The target was chorismate mutase from Acidobacteriota.

Target sequence: MSLADWRRRIDEIDRKLVELLNERSKCALEIGKLKQQANLPLYQPDREREVLENAEHNNGGPLTDAAIRRLFERIIDEARSAERIAMHKDSDGKADAKGGSSDS

Starting minibinder: QLTLEEAGTPEEREELKKELWQYHLAADEAITLGLQIVRRARDAGERLSKKDKKKLRKLVKKIEENTEEAEKINPEGNYEALREAAAEFRALAQ

In silico complex, binder last:
């Protein structure tokens, strides 16, 4: 396979990775709504630890367990950030549009 | 500070829930930023810089202050995870 052939294969894999990350984030957003309803904090360190441990357990390489852990730590942080953004918008009635701007 | 249990109308209770949740969101954002600081140093094999420690101390205050405000609205909530995160960051920032 040429350099170009390998790059096309990576590009296709990357498209699938983006799709899967967003599917995961949609699930995280629904879980965030349930956390709010149950008066639970978004940060759930025991569950976060479980997710990281499962990811390492499923790791067949060539990435190291440490690399997989670092990647999933970031995935979890970005998912929680998306939960915060979605929940802030839901509660916000206030857009504030300050900057001389509007509520739209 | 009126609590969720003390709310006299459904509308008042909903406003308290919104305020409560804003404090949770602020504390969670501070936790996320603190985790990023600590993990970047870990991954680089470095000690936290003076600048990182100062930022981490500011994040600890945000976590603690927002947790305290949330507890004023909902004393029956569980704040252990938030307070443990703040305590861990405080120890690292010394």
């Amino acid at each position: 396979m040429s350099l170009a052939d390998w790059r096309r294969r990576i590009d296709e894999i990357d498209r699938k990775l983006v799709e899967l990350l967003n599917e995961r984030s949609k699930c995280a957003l629904e879980i965030g709504k349930l956390k709010q309803q149950a008066n639970l904090p978004l940060y759930q360190p025991d569950r976060e630890r479980e997710v990281l441990e499962n990811a390492e357990h499923n790791n067949g390489g060539p990435l190291t367990d440490a690399a997989i852990r670092r990647l999933f730590e970031r995935i979890i942080d970005e998912a929680r950030s998306a939960e915060r953004i979605a929940m802030h918008k839901d509660s916000d009635g206030k857009a504030d549009a300050k900057g001389g701007s509007s509520d739209s | 500070q009126l609590t969720l249990e003390e709310a006299g109308t459904p509308e008042e209770r909903e406003e308290l829930k919104k305020e409560l949740w804003q404090y949770h969101l602020a504390a969670d954002e501070a936790i996320t930023l603190g985790l990023q600081i600590v993990r970047r140093a870990r991954d680089a094999g470095e000690r936290l810089s003076k600048k990182d420690k100062k930022k981490l101390r500011k994040l600890v205050k945000k976590i603690e202050e927002n947790t305290e405000e949330a507890e004023k609205i909902n004393p029956e909530g569980n704040y252990e995870a938030l307070r443990e995160a703040a305590a861990e960051f405080r120890a690292l920032a010394q």

Every structure and outcome described here was computed, and none was measured.

The first step combined Glu29Ser and Asp43Glu in the binder's first helix, where Glu29 lay against target Arg84 and Asp43 against target Arg70. Predicted affinity fell, and the starting design was retained. Neither new residue held a steady contact, and the binder shifted, separating its Arg39 from target Glu48. The original acids may have helped position the helix along these arginines.

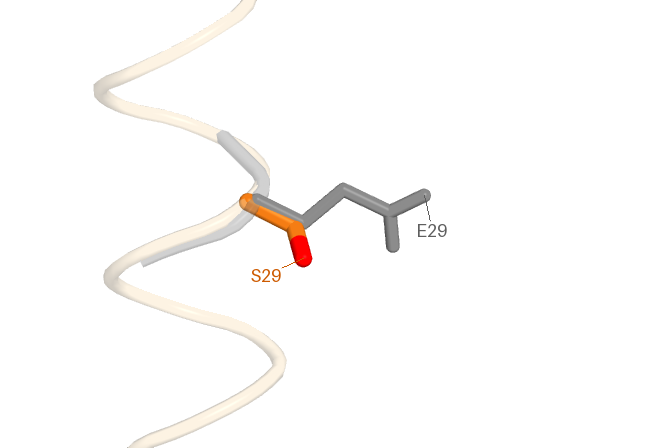
Glu29Ser, with the old binder overlaid on the new pose; old side chains are gray, new ones orange and target residues blue, though none is near enough to draw here. Each close-up shows one of several predicted models, with close polar atoms joined by dashes; the description keeps to bonds found in a majority of the models.

Ile31Phe and Arg39Glu came next. Binder Ile31 touched target Tyr43, while Arg39 formed salt bridges with target Glu48, Glu73 and Asp77. Predicted affinity fell sharply, and the variant could not be placed reliably on the target. An acid facing that acidic cluster would probably be repelled, although the bulkier phenylalanine may also have interfered.

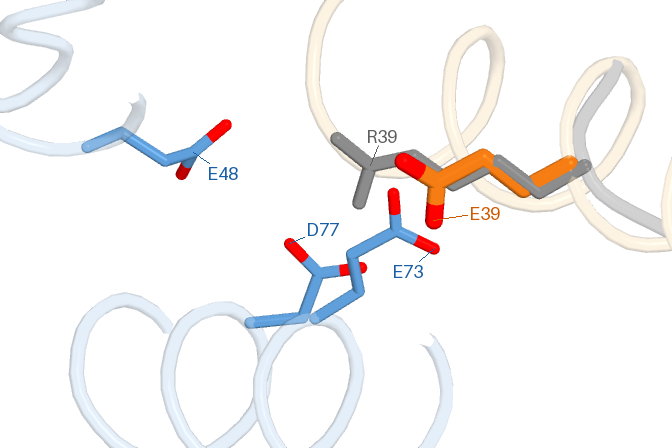
Arg39Glu overlaid on the earlier pose, with target Glu48, Glu73 and Asp77.

Arg39Asn changed the same salt-bridging arginine on its own. Predicted affinity fell relative to the starting design. The short, neutral asparagine only grazed target Glu73, and the bridges were gone, as were some contacts of binder Asp28 and Thr32. The acidic patch seemed to need a side chain with both reach and positive charge.

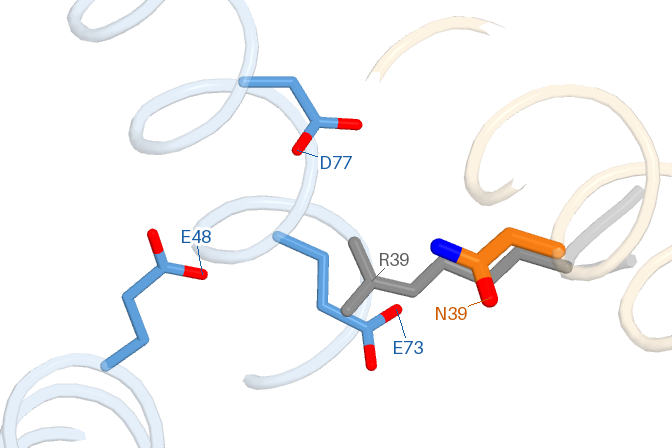
Arg39Asn beside target Glu48, Glu73 and Asp77.

The next step paired Trp21Tyr in the first helix with Ala81Glu in the third. Trp21 had spread across target Lys35, Gln36, Leu40, Leu42 and Met87, and Ala81 had rested on target Pro45. The result was a fall in predicted affinity. The smaller tyrosine no longer reached target Lys35 or Leu40, while Glu81 kept the proline contact but sat near the like charge of target Asp46. Either lost packing or repulsion could have been responsible.

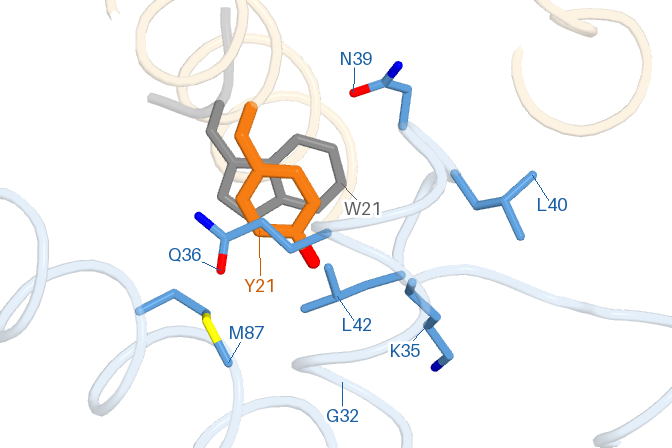
Trp21Tyr among target Lys35, Gln36, Leu40, Leu42 and Met87.

Trp21Thr replaced the same broad tryptophan, and Glu29Asp shortened the acid lying against target Arg84. Predicted affinity stayed about level, so the starting design remained the best so far. Thr21 touched only target Gln36, with a hydrogen bond, while Asp29 gained a salt bridge to Arg84. Binder His24 and Leu25 picked up target Leu40 and Leu42, respectively. These gains may have offset the missing ring.

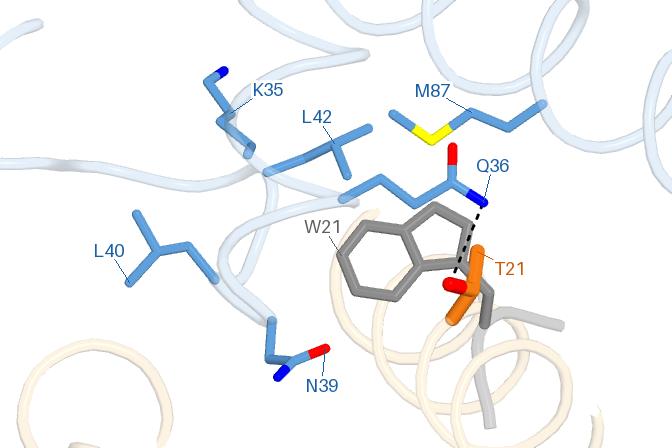
Trp21Thr with target Lys35, Gln36, Leu40, Leu42 and Met87.

Ala81Glu was then combined with Glu88Tyr, both in the third helix. The alanine touched target Pro45, whereas Glu88 had no lasting partner. Predicted affinity fell. Glu81 still met the proline, and Tyr88 found no stable contact. Both variants carrying Glu81 had lost ground, suggesting that an acid suited this site poorly, but it was never tested alone.

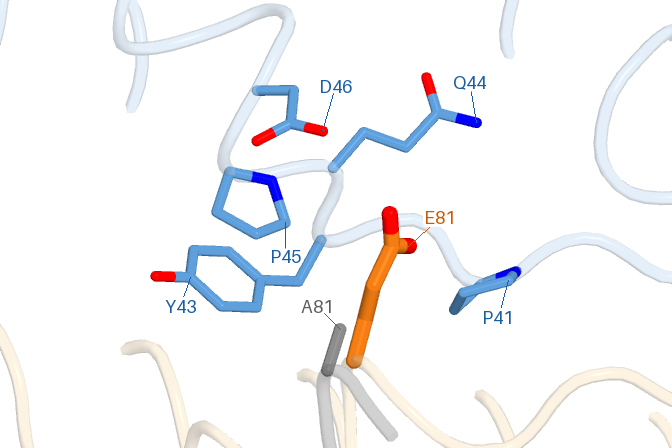
Ala81Glu near target Tyr43, Pro45 and Asp46.

Asp28Arg and Glu29Leu altered neighboring acids in the first helix. Asp28 formed salt bridges with target Arg80 and Arg84, touched target Leu42 and hydrogen-bonded to the backbone of target Tyr43; Glu29 leaned on Arg84. A large fall in predicted affinity followed, with no dependable binding arrangement. Removing both acids and pointing an arginine at the target's arginines probably turned attraction into repulsion.

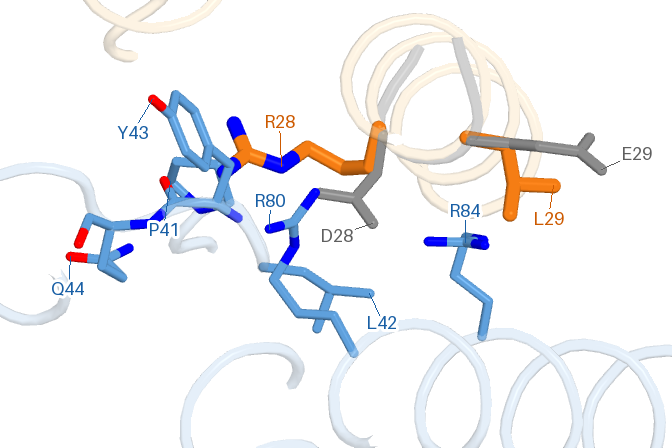
Asp28Arg and Glu29Leu overlaid on the earlier pose, with target Leu42, Tyr43, Arg80 and Arg84.

In the third helix, Ala85Ile was paired with Leu92Gln. Ala85 only brushed target Tyr43, and Leu92 had no consistent contact. Predicted affinity rose, and both mutations were carried forward. Ile85 pressed against the tyrosine, while Gln92 remained without a partner. Better nonpolar coverage of the ring was a plausible cause, though neither mutation was isolated. The gain came despite losses elsewhere, including the backbone hydrogen bond made by binder Asp28 and the bridge from binder Arg39 to target Glu48.

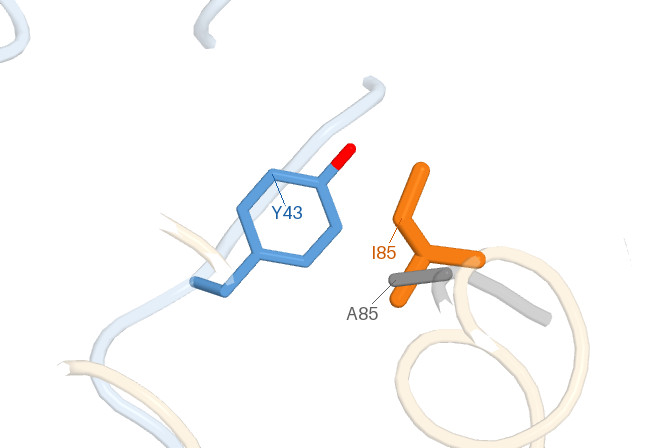
Ala85Ile beside target Tyr43.

Leu35Lys changed a first-helix leucine that lightly touched target Tyr43 and Arg80. Predicted affinity was essentially unchanged from the best design so far, and the mutation was set aside. The lysine lay along Tyr43 and formed a salt bridge with target Glu48, but binder Thr32 lost its hydrogen bond to Arg80. Gains and losses may have cancelled.

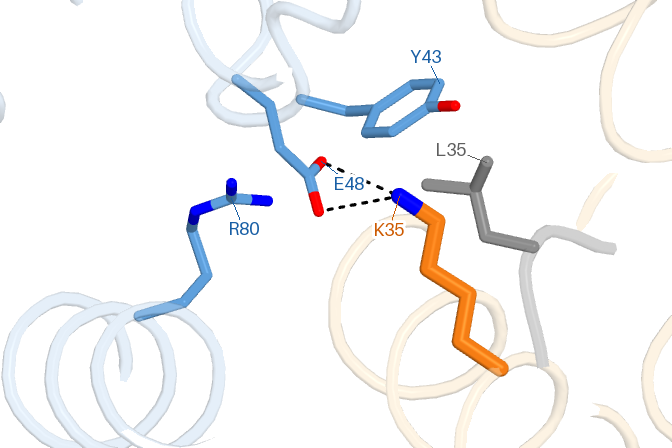
Leu35Lys with target Tyr43, Glu48 and Arg80.

Leu25Val shortened a first-helix side chain that rested against target Arg84 and His88. With this mutation predicted affinity rose, giving a new best design so far. Val25 kept only the Arg84 contact, while binder Lys17 gained a hydrogen bond to the backbone of target Gln37. The smaller residue perhaps let the helix settle more comfortably, since its own contacts did not explain the gain.

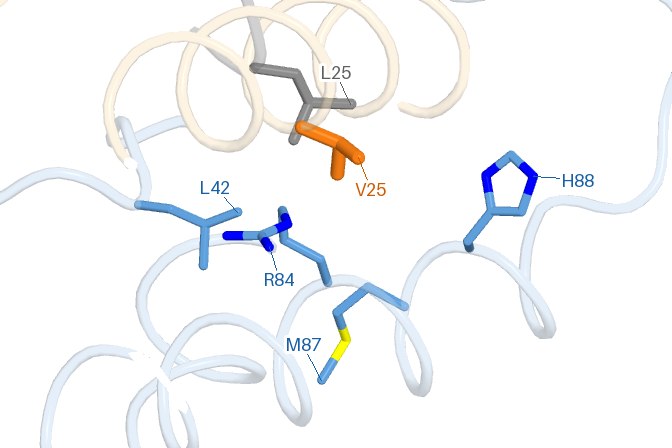
Leu25Val among target Leu42, Arg84, Met87 and His88.

Arg39Lys was tried with Asn66Lys. Binder Arg39 then bridged to target Glu73 and Asp77, and Asn66, in the second helix, had no regular contact. Predicted affinity fell steeply. The binder adopted a different pose in which neither lysine engaged the target steadily. Positive charge alone may not replace arginine's longer reach and broad hydrogen-bonding group, although Lys66 could have contributed.

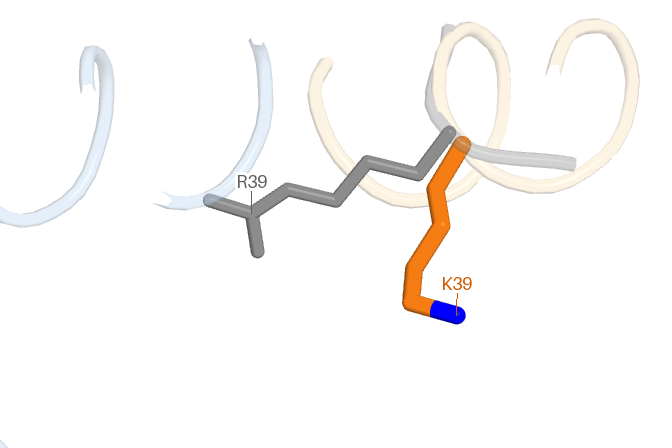
Arg39Lys, with the old binder overlaid on the new pose and no target residue within drawing range.

His24Phe and Leu35Lys were made together in the first helix. His24 touched target Pro41, and Leu35 skimmed target Tyr43 and Arg80. Predicted affinity rose, and both joined the best design so far. Phe24 covered target Leu40 as well as Pro41, and binder Lys35 again met Tyr43 and bridged to target Glu48. Because the lysine alone had been neutral earlier, the nonpolar ring on this nonpolar loop was the likelier source of the gain, though the two may have cooperated.

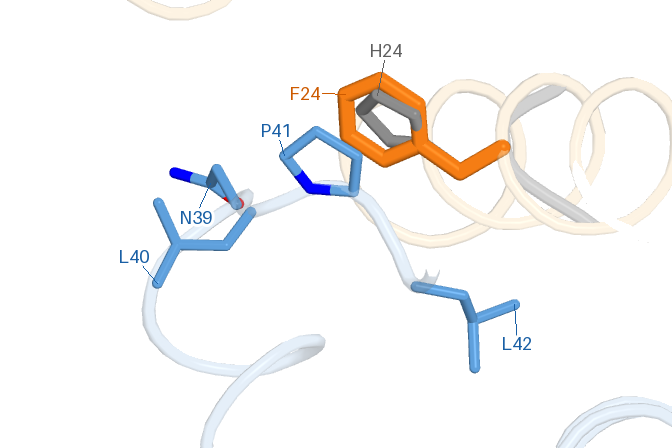
His24Phe beside target Asn39, Leu40, Pro41 and Leu42.

The following step made Phe24Tyr and Val25Leu. Phe24 sat on target Leu40 and Pro41, and Val25 now touched target Leu42 and Arg84. Predicted affinity fell, and the pair was dropped. Tyr24 kept the loop contacts and added a hydrogen bond to the backbone of target Asn39, while Leu25 traded Leu42 for target His88. Undoing the earlier valine gain could account for the fall, leaving the hydroxyl's effect uncertain.

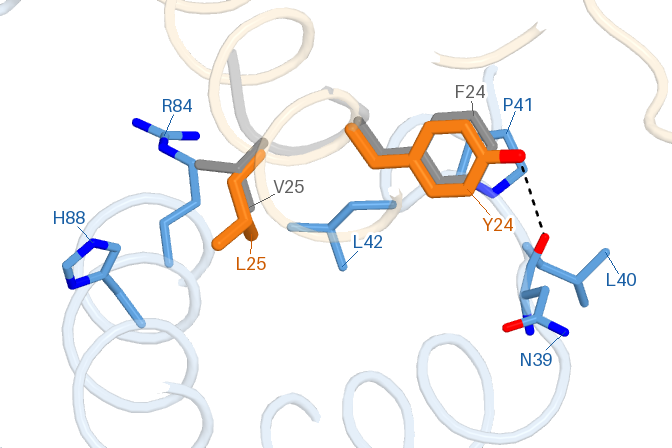
Phe24Tyr and Val25Leu with target Asn39, Leu40, Pro41, Leu42, Arg84 and His88.

Asp28Gln came with Asn74Leu. Asp28 touched target Leu42 and paired with target Arg80 and Arg84, while Asn74, in a binder loop, scarcely reached target Asn39. Predicted affinity fell a long way, and no trustworthy pose emerged. Loss of the negative charge beside the arginines was the likeliest explanation, though the loop mutation could not be excluded.

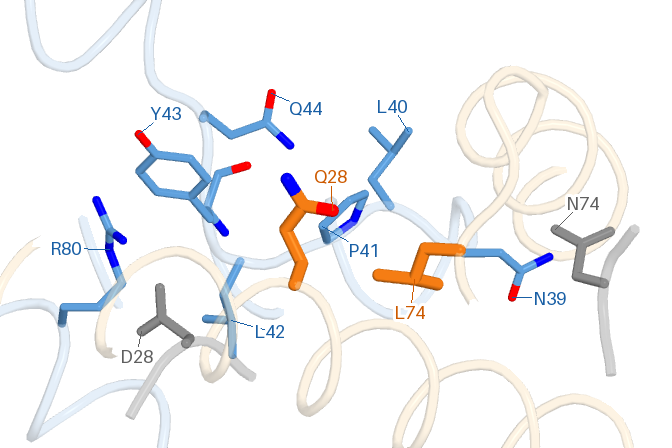
Asp28Gln and Asn74Leu overlaid on the earlier pose, with target Asn39, Leu42, Tyr43 and Arg80.

Lys17Phe and Gln36His both lay in the first helix. Lys17 hydrogen-bonded to the backbone of target Gln37 and lay against that residue and target Asn39; binder Gln36 just brushed target Asp77. The fall in predicted affinity was large. Phe17 retained only Asn39, His36 had no steady partner, and binder Asp28 lost its packing against target Arg80. Phenylalanine's inability to donate the hydrogen bond probably mattered, but the contacts did not fully explain so large a loss.

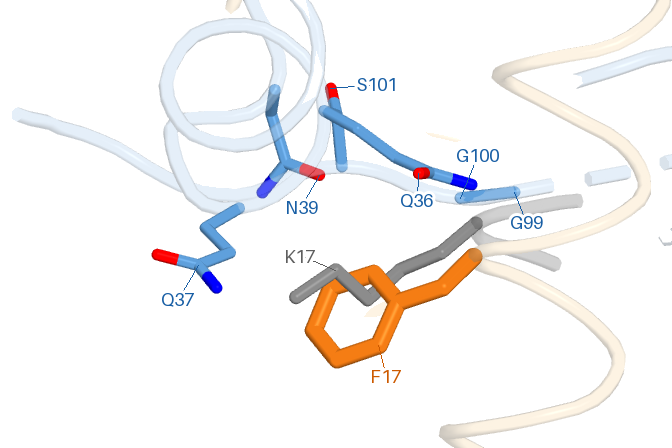
Lys17Phe near target Gln36, Gln37 and Asn39.

Arg42Gly removed a first-helix side chain that bridged to target Glu73 while sitting near the like charge of target Arg69. Predicted affinity fell. Glycine made no lasting contact, so the salt bridge had apparently been worth more than any relief from repulsion. Glycine's flexibility may also have weakened the helix.

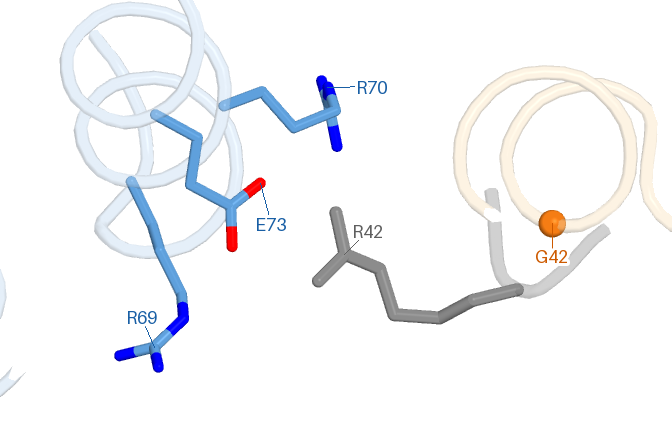
Arg42Gly with target Arg69, Arg70 and Glu73.

Asp28Val and Arg42Trp replaced the acid paired with target Arg80 and Arg84 and the base paired with target Glu73. Predicted affinity fell far below that of the best design so far, and the binder's placement became uncertain. Neither hydrophobic residue could form the original salt bridges. Every replacement of Asp28 had fared this way, pointing to a central role, although each came with a second mutation.

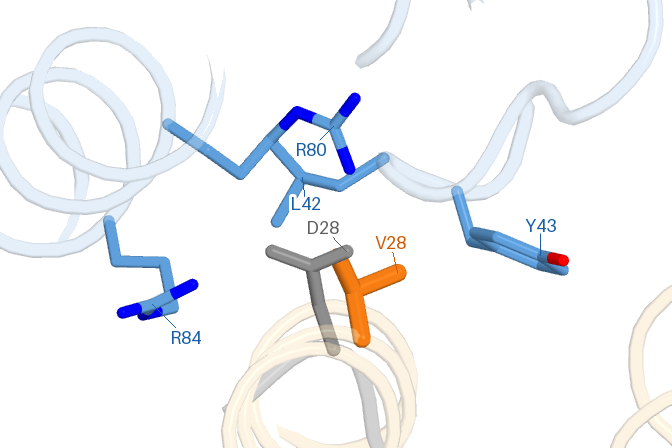
Asp28Val overlaid on the earlier pose, with target Leu42, Tyr43, Arg80 and Arg84.

Leu4Thr was combined with Lys17Tyr. Leu4, in the binder's opening loop, touched target Asn39, as did Lys17, which also bonded to the backbone of target Gln37. Here predicted affinity fell. Thr4 made no stable contact, and Tyr17 kept only Asn39. Both aromatic replacements of Lys17 had lost the backbone bond, suggesting that a flexible donor fitted better, though losing Leu4 may have added to the cost.

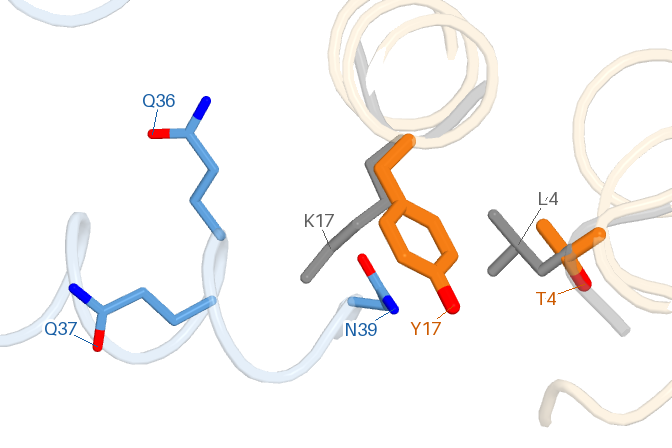
Lys17Tyr and Leu4Thr near target Gln36, Gln37 and Asn39.

Trp21Phe reduced the ring that lay across target Lys35, Gln36, Leu42 and Met87. Predicted affinity held about steady, and the tryptophan was kept. Phenylalanine reached the same residues, and binder Gln22 gained a hydrogen bond to the backbone of target Met87. The full bulk of tryptophan seemed unnecessary here.

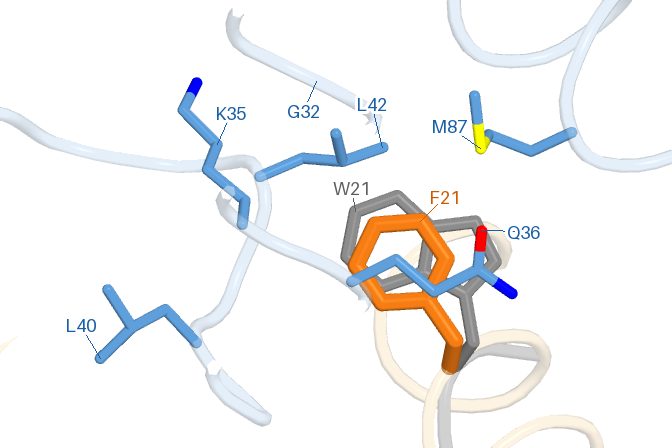
Trp21Phe among target Lys35, Gln36, Leu42 and Met87.

The best design overall carried His24Phe, Leu25Val, Leu35Lys, Ala85Ile and Leu92Gln. Its predicted affinity was far above that of the start, and its interface was modelled with confidence.

Final sequence: QLTLEEAGTPEEREELKKELWQYFVAADEAITLGKQIVRRARDAGERLSKKDKKKLRKLVKKIEENTEEAEKINPEGNYEALREIAAEFRAQAQ

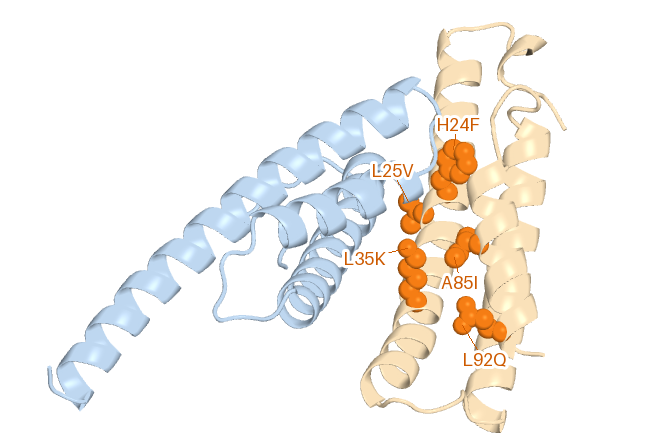
The final complex, with the target pale blue, the binder pale orange and side chains that differ from the start as orange spheres.

The predictions favored a first helix that matched the target's charged patches. Binder position 28 called for an acid facing target Arg80 and Arg84, and position 39 for an arginine reaching target Glu48, Glu73 and Asp77, supported by binder Arg42. Around these, the favored designs placed phenylalanine at position 24 on target Leu40 and Pro41, compact valine at 25, and isoleucine at 85 on target Tyr43, with binder Lys17 bonding to the backbone of target Gln37. Binder position 21 accepted tryptophan or phenylalanine, and position 35 leucine or lysine.

The predictions argued against neutralizing or reversing the binder's charges at 28 and 39, and against glycine at 42. More tentatively, they disfavored lysine at 39, aromatic residues at 17 and an acid at 81, near target Asp46. An added salt bridge or hydrogen bond did not by itself ensure a rise in predicted affinity; the rises came in steps that adjusted nonpolar packing while keeping the central charge pairs intact.